Student: The target is a YozE SAM-like domain-containing protein from Mesorhizobium: MSPAYRSAAAWIDQALGHLAEAVEQMPDDRFLSEHQAAHDEPRSASVDMVATVFEREWWRRYPGGRDE

The starting nanobody, numbered sequentially, is: DVQLVESGGGLVQPGGSLRLSCAASGRTSSIVAMGWFRQAPGKEREFVVAIGKYGVTSDAVSLEGRFTISRDNAKNTVYLQINSLRPEDTAVYYCASIVGFSPRPYRNPENWDYWGQGTLVTVSS

Folding the sequences together gives this model.
């Protein structure tokens, strides 16, 4: 339970942190399908937040190339 | 179909700056990422940097942050700002886009779906 004076912004940051941890642990097939689903949703503040988490993980997960 | 058109290349002196543009048209809603590659004379095309639909940039294969990508969603255009130009930056710069998600490495040019014609950047030596 967060302290009583914790702001709504702190709650959102904490939730996005938990989402990022969960997304990082997804197997590739689930990750790609969930990322595609977020990409296909109409834009909104919540969709943008979620899609940003997936997009960050996408860049981290599949870099390849000479100099990573 | 997606069409990509680069512009902004030219001749510059060492230490100078350029901003390259890439305008996308056609089925732009299908684009999940846009990025820049470059090909120096006698070399293979190499990844520089990319940006996703939601504004998250890839790790750049740029030297010390000299290459910065940005996008203007209203114009379906991405930009490559190149600062502190050096003679080794001389290359044809290509814009490319991805229209689907894949576990394949994005730094490999074969994993990009659509390409522009390229714009030449020449840094005098």
């Amino acid at each position: 339970m967060s302290p009583a004076y914790r702001s709504a912004a702190a709650w959102i940051d904490q939730a996005l942190g938990h989402l990022a941890e969960a997304v990082e642990q997804m197997p590739d097939d689930r990750f790609l399908s969930e990322h595609q689903a977020a990409h296909d949703e109409p834009r909104s503040a919540s969709v943008d937040m979620v899609a940003t988490v997936f997009e960050r993980e996408w860049w981290r997960r599949y870099p390849g190339g000479r100099d990573e | 179909d997606v069409q990509l058109v680069e512009s902004g290349g030219g001749l510059v002196q060492p230490g100078g700056s350029l901003r390259l543009s890439c305008a996308a048209s056609g089925r732009t809603s299908s684009i999940v990422a846009m990025g820049w590659f470059r090909q120096a004379p006698g070399k293979e095309r190499e990844f520089v940097v990319a940006i996703g639909k939601y504004g998250v940039t890839s790790d750049a294969v740029s030297l010390e942050g000299r290459f910065t990508i940005s996008r203007d969603n209203a114009k379906n255009t991405v930009y490559l700002q190149i600062n502190s130009l050096r003679p080794e930056d001389t290359a044809v710069y290509y814009c490319a886009s991805i229209v689907g998600f894949s576990p394949r490495p994005y730094r490999n040019p074969e994993n990009w779906d659509y390409w522009g014609q390229g714009t030449l950047v020449t840094v005098s030596s």

Where does it sit?

Tutor: Against helices bearing target His35, His39, Glu55, Trp58 and Trp59, and a loop carrying Tyr62 and Pro63. All structures and binding outcomes here are computed, not measured.

Student: What does changing the nanobody's tyrosine 54 to histidine do? In CDR2, it touches target Arg43, Asp48, Ala51 and Glu55.

Tutor: Predicted binding is about unchanged, so the start remains the incumbent. The smaller ring loses some packing but keeps the backbone hydrogen bond to Glu55, which may matter more.

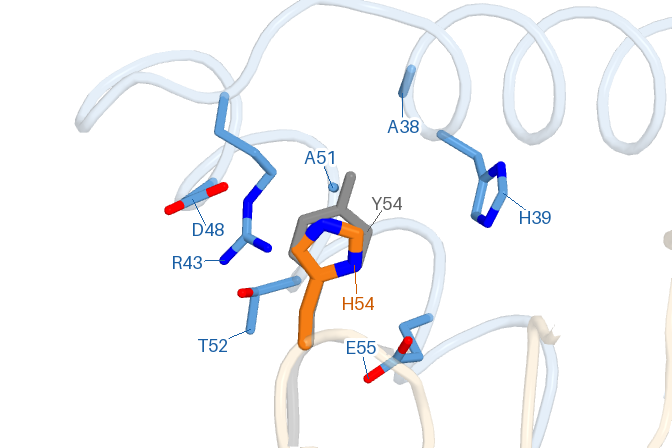
Tyrosine 54 to histidine near target Asp48 and Glu55, with the old side chain gray, the new orange and target residues blue. Each close-up shows one of several predicted models, with close polar atoms joined by dashes; the text goes by what most predictions agree on, which may be fewer bonds.

Student: And phenylalanine 101 to tyrosine? This CDR3 ring lies against target His35, Gln36, His39 and Trp58.

Tutor: It is an equivalent predicted binder. The packing persists, and a new hydrogen bond to His35 brings no evident benefit.

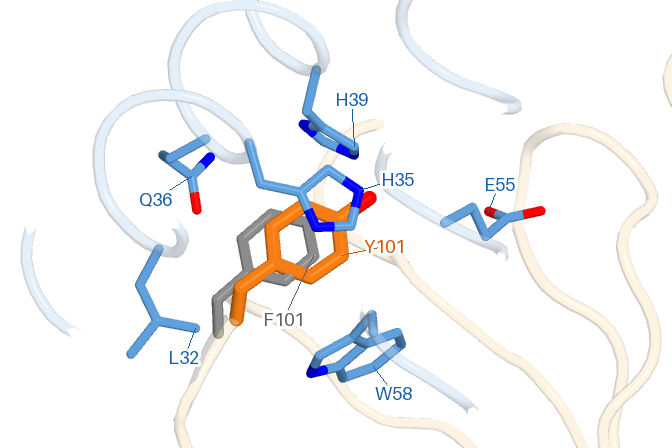
Phenylalanine 101 to tyrosine beside target His35 and Trp58.

Student: Valine 56 to glycine with tyrosine 106 to aspartate? The valine contacts target Thr52, Glu55, Arg56 and Trp59; the tyrosine, Trp59, Tyr62 and Pro63.

Tutor: The pair is predicted to bind far worse, with no reliable placement. Both changes remove nonpolar surface around Trp59, so either could be responsible.

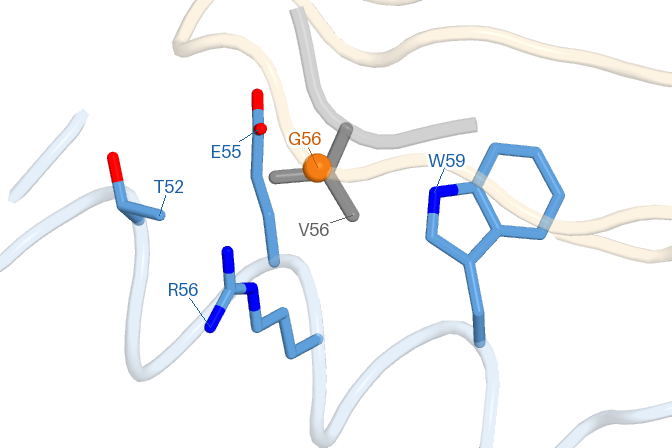
Valine 56 to glycine near target Glu55 and Trp59.

Student: What about tyrosine 54 to phenylalanine with phenylalanine 101 to arginine, the two rings we met earlier?

Tutor: Predicted binding holds level. Binder Phe54 keeps the tyrosine's contacts, while Arg101 trades ring packing for a backbone hydrogen bond to target Gln36. A ring at 101 seems dispensable.

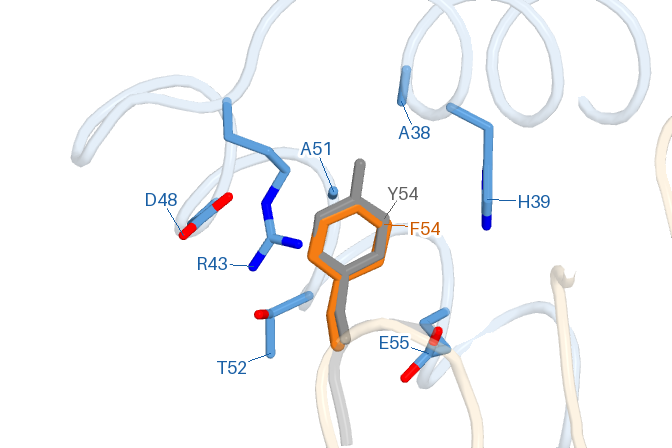
Tyrosine 54 to phenylalanine near target His39 and Arg43.

Student: Serine 29 to lysine, at a CDR1 position grazing target His39, with valine 56 to proline?

Tutor: This is a far poorer predicted binder, without a dependable pose. Valine's backbone hydrogen-bonds to target Glu55 and Trp59, and proline lacks the amide hydrogen, a plausible but unisolated cause.

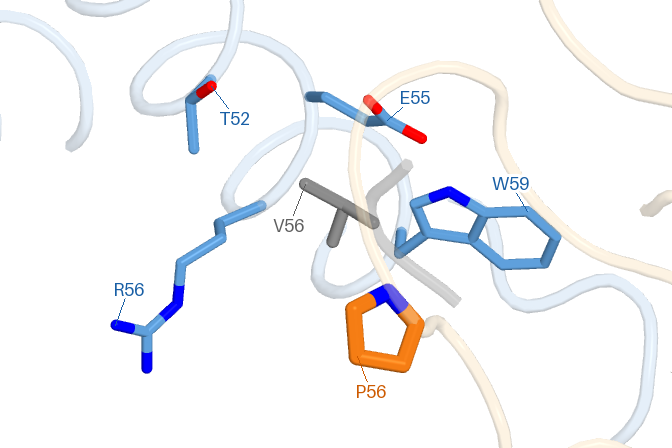
Valine 56 to proline beside target Glu55 and Trp59.

Student: Arginine 107 to serine? It follows target Pro63 through Gly65 in the loop.

Tutor: The step is predicted to leave binding much the same. Serine gives up a backbone bond to Pro63 but gains a hydrogen bond to Gly65's backbone, perhaps an even exchange.

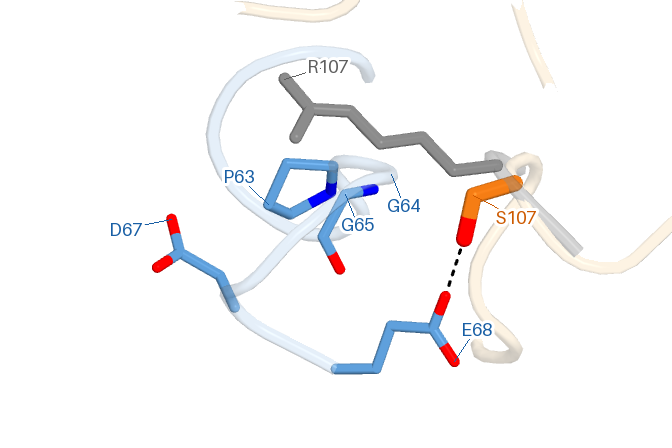
Arginine 107 to serine along target Pro63 and Gly65.

Student: Isoleucine 51 to tyrosine, where the binder just brushes target Trp59, with valine 56 to threonine?

Tutor: They are predicted to impair binding severely, leaving the pose uncertain. Threonine puts a hydroxyl into a largely nonpolar contact, though the bulky tyrosine could also distort CDR2.

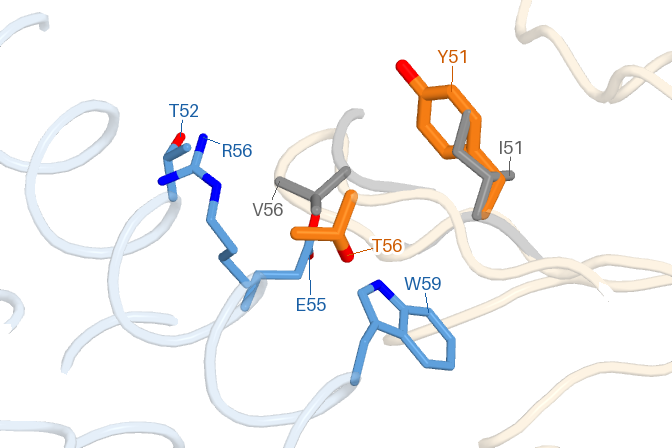
Valine 56 to threonine and isoleucine 51 to tyrosine, overlaid on the incumbent's pose near target Trp59.

Student: Proline 103 to serine with tyrosine 106 to tryptophan? The proline touches target Leu32 and Tyr62; the tyrosine rests on Trp59, Tyr62 and Pro63.

Tutor: This is a better predicted binder and becomes the incumbent. Binder Ser103 keeps only the Tyr62 contact, while Trp106 retains the packing and adds a hydrogen bond to Tyr62's backbone. The larger ring may suit this aromatic patch, but the credit is shared.

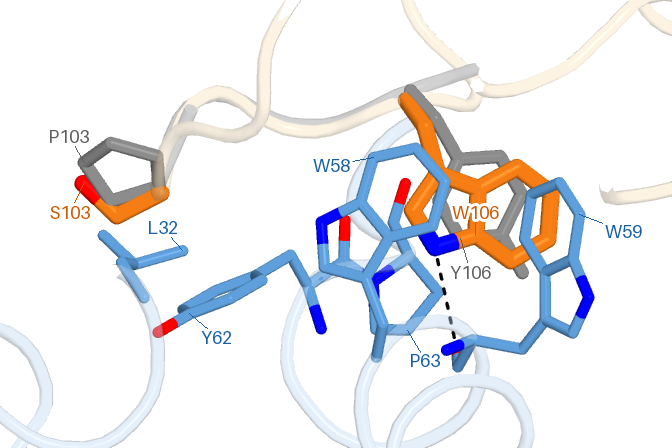
Tyrosine 106 to tryptophan and proline 103 to serine around target Trp59 and Tyr62.

Student: Threonine 57 to tryptophan with arginine 107 to leucine? The threonine skims target Trp59; the arginine contacts Pro63 and Gly64.

Tutor: The design is predicted to bind far worse and finds no convincing position. Since serine is tolerated at 107, I suspect the tryptophan's bulk, though leucine may suit the exposed loop poorly.

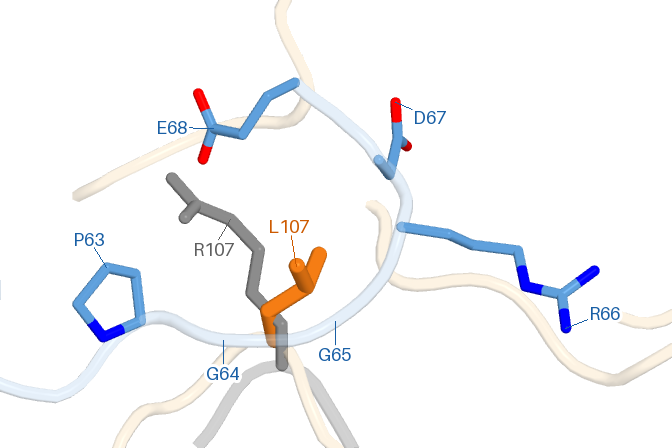
Arginine 107 to leucine, overlaid on the incumbent's pose near target Pro63 and Gly64.

Student: Serine 29 to glutamine with glycine 52 to arginine? The serine lightly touches target His39, the glycine Glu55 and Trp59.

Tutor: Predicted binding falls sharply, and the pose is unreliable. Despite the nearby negative charge, there is probably no room for arginine.

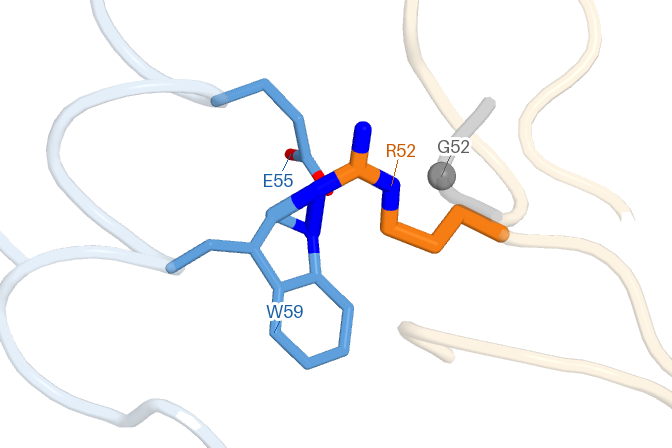
Glycine 52 to arginine beside target Glu55 and Trp59.

Student: Isoleucine 31 to histidine with serine 103 to tyrosine? The isoleucine's backbone bonds to target His39, and the serine touches Tyr62.

Tutor: The result is a poorer predicted binder. Binder His31 keeps its bond and Tyr103 reaches target Asp28, Asp29 and Leu32, but binder Ser102 loses a backbone bond to target Trp58. The added bulk may shift CDR3.

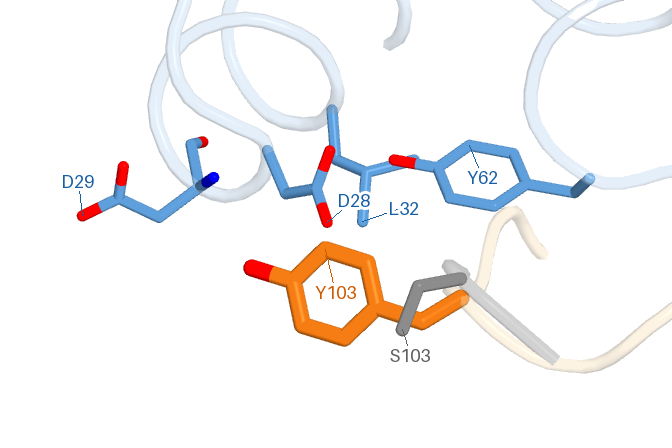
Serine 103 to tyrosine near target Asp29 and Leu32.

Student: Lysine 53 to alanine? The lysine leans on target His39 and hydrogen-bonds to its backbone.

Tutor: That is predicted to improve binding, and the incumbent now carries it. Alanine keeps only a backbone bond to target Glu55. The contacts don't explain the gain; perhaps it helps to remove a positive charge near target Arg43.

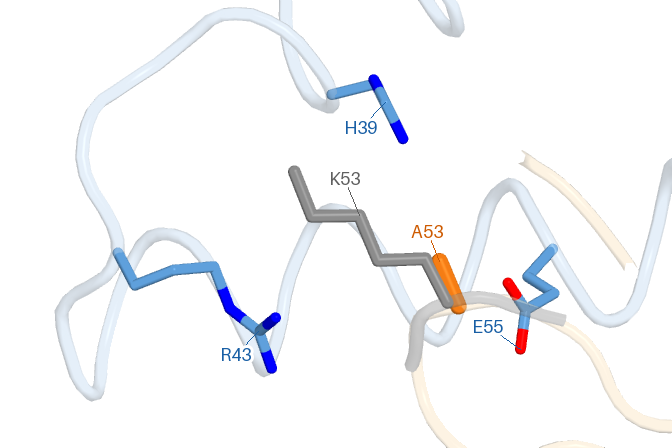
Lysine 53 to alanine near target His39, Arg43 and Glu55.

Student: Isoleucine 31 to asparagine with glycine 55 to methionine? The isoleucine now only grazes target His39; the glycine's backbone bonds to Glu55.

Tutor: They are predicted to impair binding greatly, with no settled pose. Glycine permits backbone angles that other residues resist, which this turn may need.

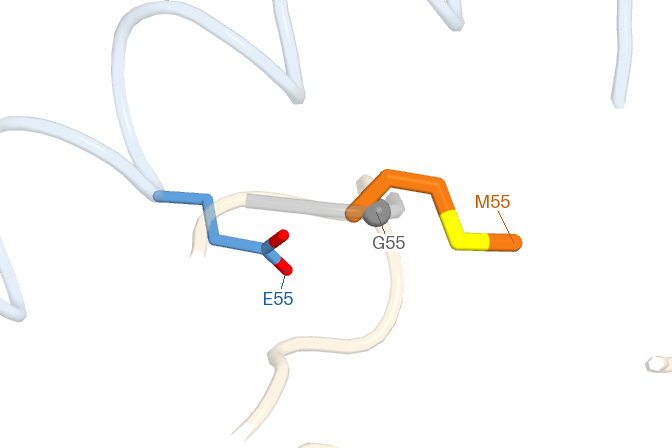
Glycine 55 to methionine, overlaid on the incumbent's pose beside target Glu55.

Student: Phenylalanine 101 to arginine with tryptophan 106 to leucine? Their rings cover the target's His35 and Tyr62 patches, respectively.

Tutor: This variant is predicted to bind worse. Binder Arg101 again bonds to target Gln36. Leu106 touches target Trp58, Trp59 and Tyr62 but loses the tryptophan's hydrogen bonds. With arginine tolerated earlier, leucine is the likelier cause.

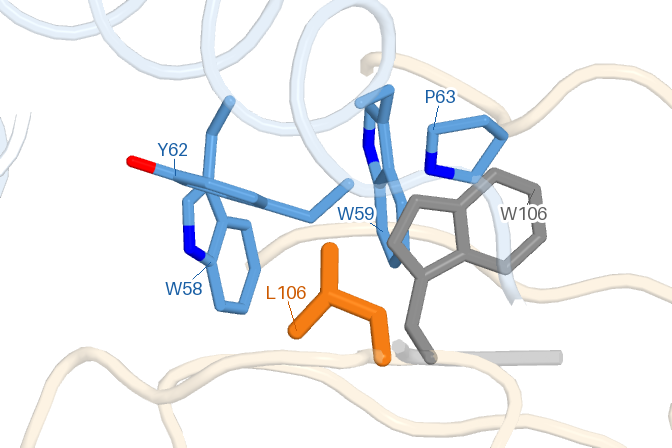
Tryptophan 106 to leucine near target Trp59 and Tyr62.

Student: Tyrosine 54 to lysine with glycine 55 to asparagine? Both backbones bond to target Glu55.

Tutor: It is a much poorer predicted binder, with no trustworthy placement. Lysine replaces a ring with a positive charge near target Arg43, and asparagine may disturb the turn.

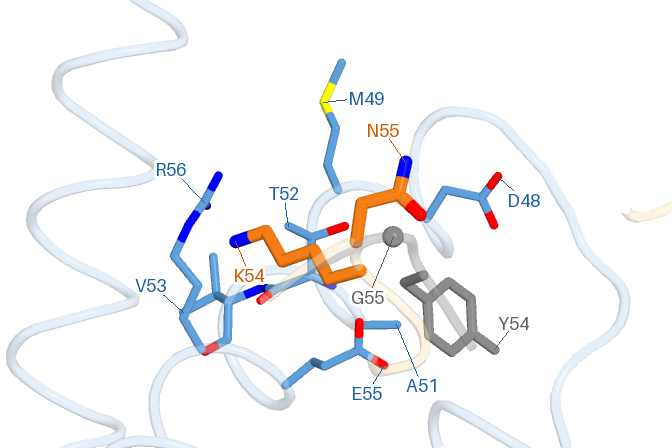
Tyrosine 54 to lysine and glycine 55 to asparagine, overlaid on the incumbent's pose near target Asp48 and Glu55.

Student: Glycine 55 to leucine with isoleucine 98 to valine, shortening a binder side chain that meets target Trp58?

Tutor: These are predicted to bind far worse, leaving the pose unresolved. Every replacement of binder Gly55 so far fares this way, suggesting glycine matters, although each has a companion change.

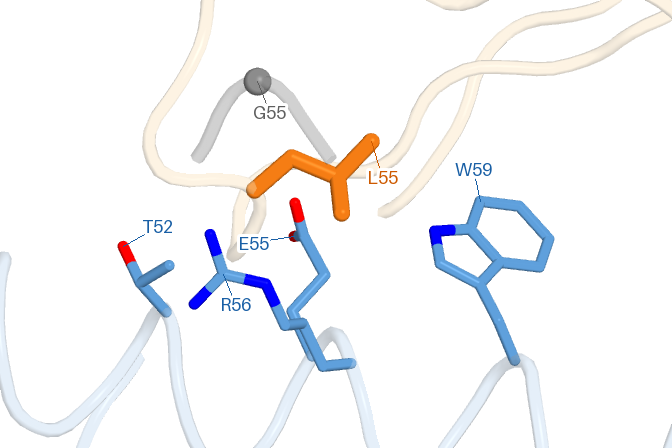
Glycine 55 to leucine, overlaid on the incumbent's pose near target Glu55 and Arg56.

Student: Serine 58 to aspartate with serine 103 to asparagine? They contact target Trp59 and Tyr62, respectively.

Tutor: The step is predicted to impair binding heavily, and no credible pose emerges. Burying aspartate's charge against tryptophan could be costly, though asparagine may contribute.

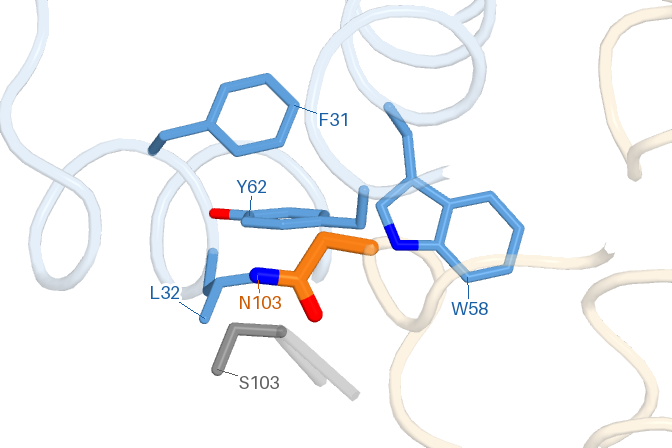
Serine 103 to asparagine, overlaid on the incumbent's pose near target Leu32 and Tyr62.

Student: Serine 58 to alanine with phenylalanine 101 to serine? The serine meets target Trp59; the ring, His35, Gln36, His39 and Trp58.

Tutor: Together they are predicted to improve binding, giving a new incumbent. Binder Ala58 offers Trp59 a nonpolar surface, Ser101 hydrogen-bonds to His35 and Gln36, and binder Val32 now reaches Trp58. Either change could account for the gain.

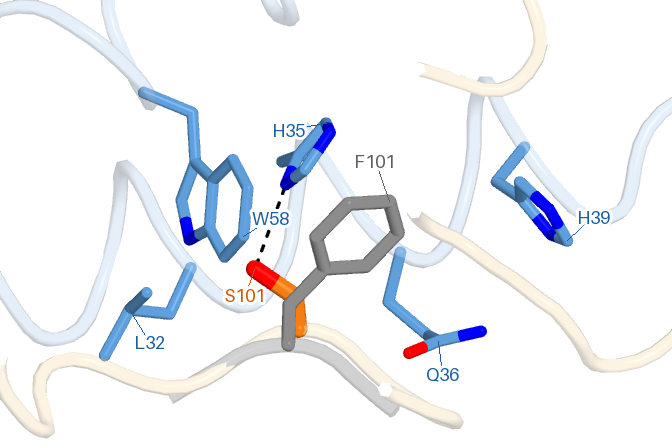
Phenylalanine 101 to serine near target His35 and Gln36.

Student: Which design comes out best overall?

Tutor: That one, a far better predicted binder than the start, carrying Ala53, Ala58, Ser101, Ser103 and Trp106: DVQLVESGGGLVQPGGSLRLSCAASGRTSSIVAMGWFRQAPGKEREFVVAIGAYGVTADAVSLEGRFTISRDNAKNTVYLQINSLRPEDTAVYYCASIVGSSSRPWRNPENWDYWGQGTLVTVSS

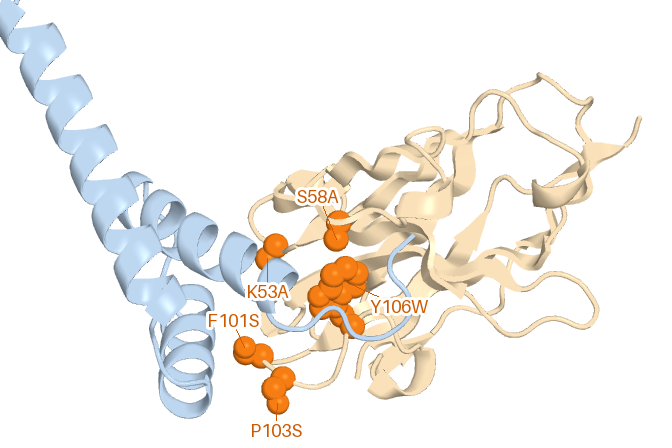
The final complex, target pale blue and binder pale orange, with side chains that differ from the start as orange spheres.

Student: So what does this target want?

Tutor: The predictions favor nonpolar cover for its Trp58 and Trp59, supplied by binder Val32, Ala33, Ala50, Val56, Ala58 and Ile98. They favor a large aromatic at binder 106, able to hydrogen-bond to the backbone of target Trp59 and Tyr62. Target Glu55 is held by the backbone of binder residues 53 to 56, apparently best with alanine at 53, a ring at 54, glycine at 55 and valine at 56. Small polar side chains suit binder 101 and 103.

Avoid bulk at binder 52, 55 and 57, charge against target Trp59, and loss of the ring at binder 106. These cautions are inferred from paired changes, so the individual culprits remain uncertain.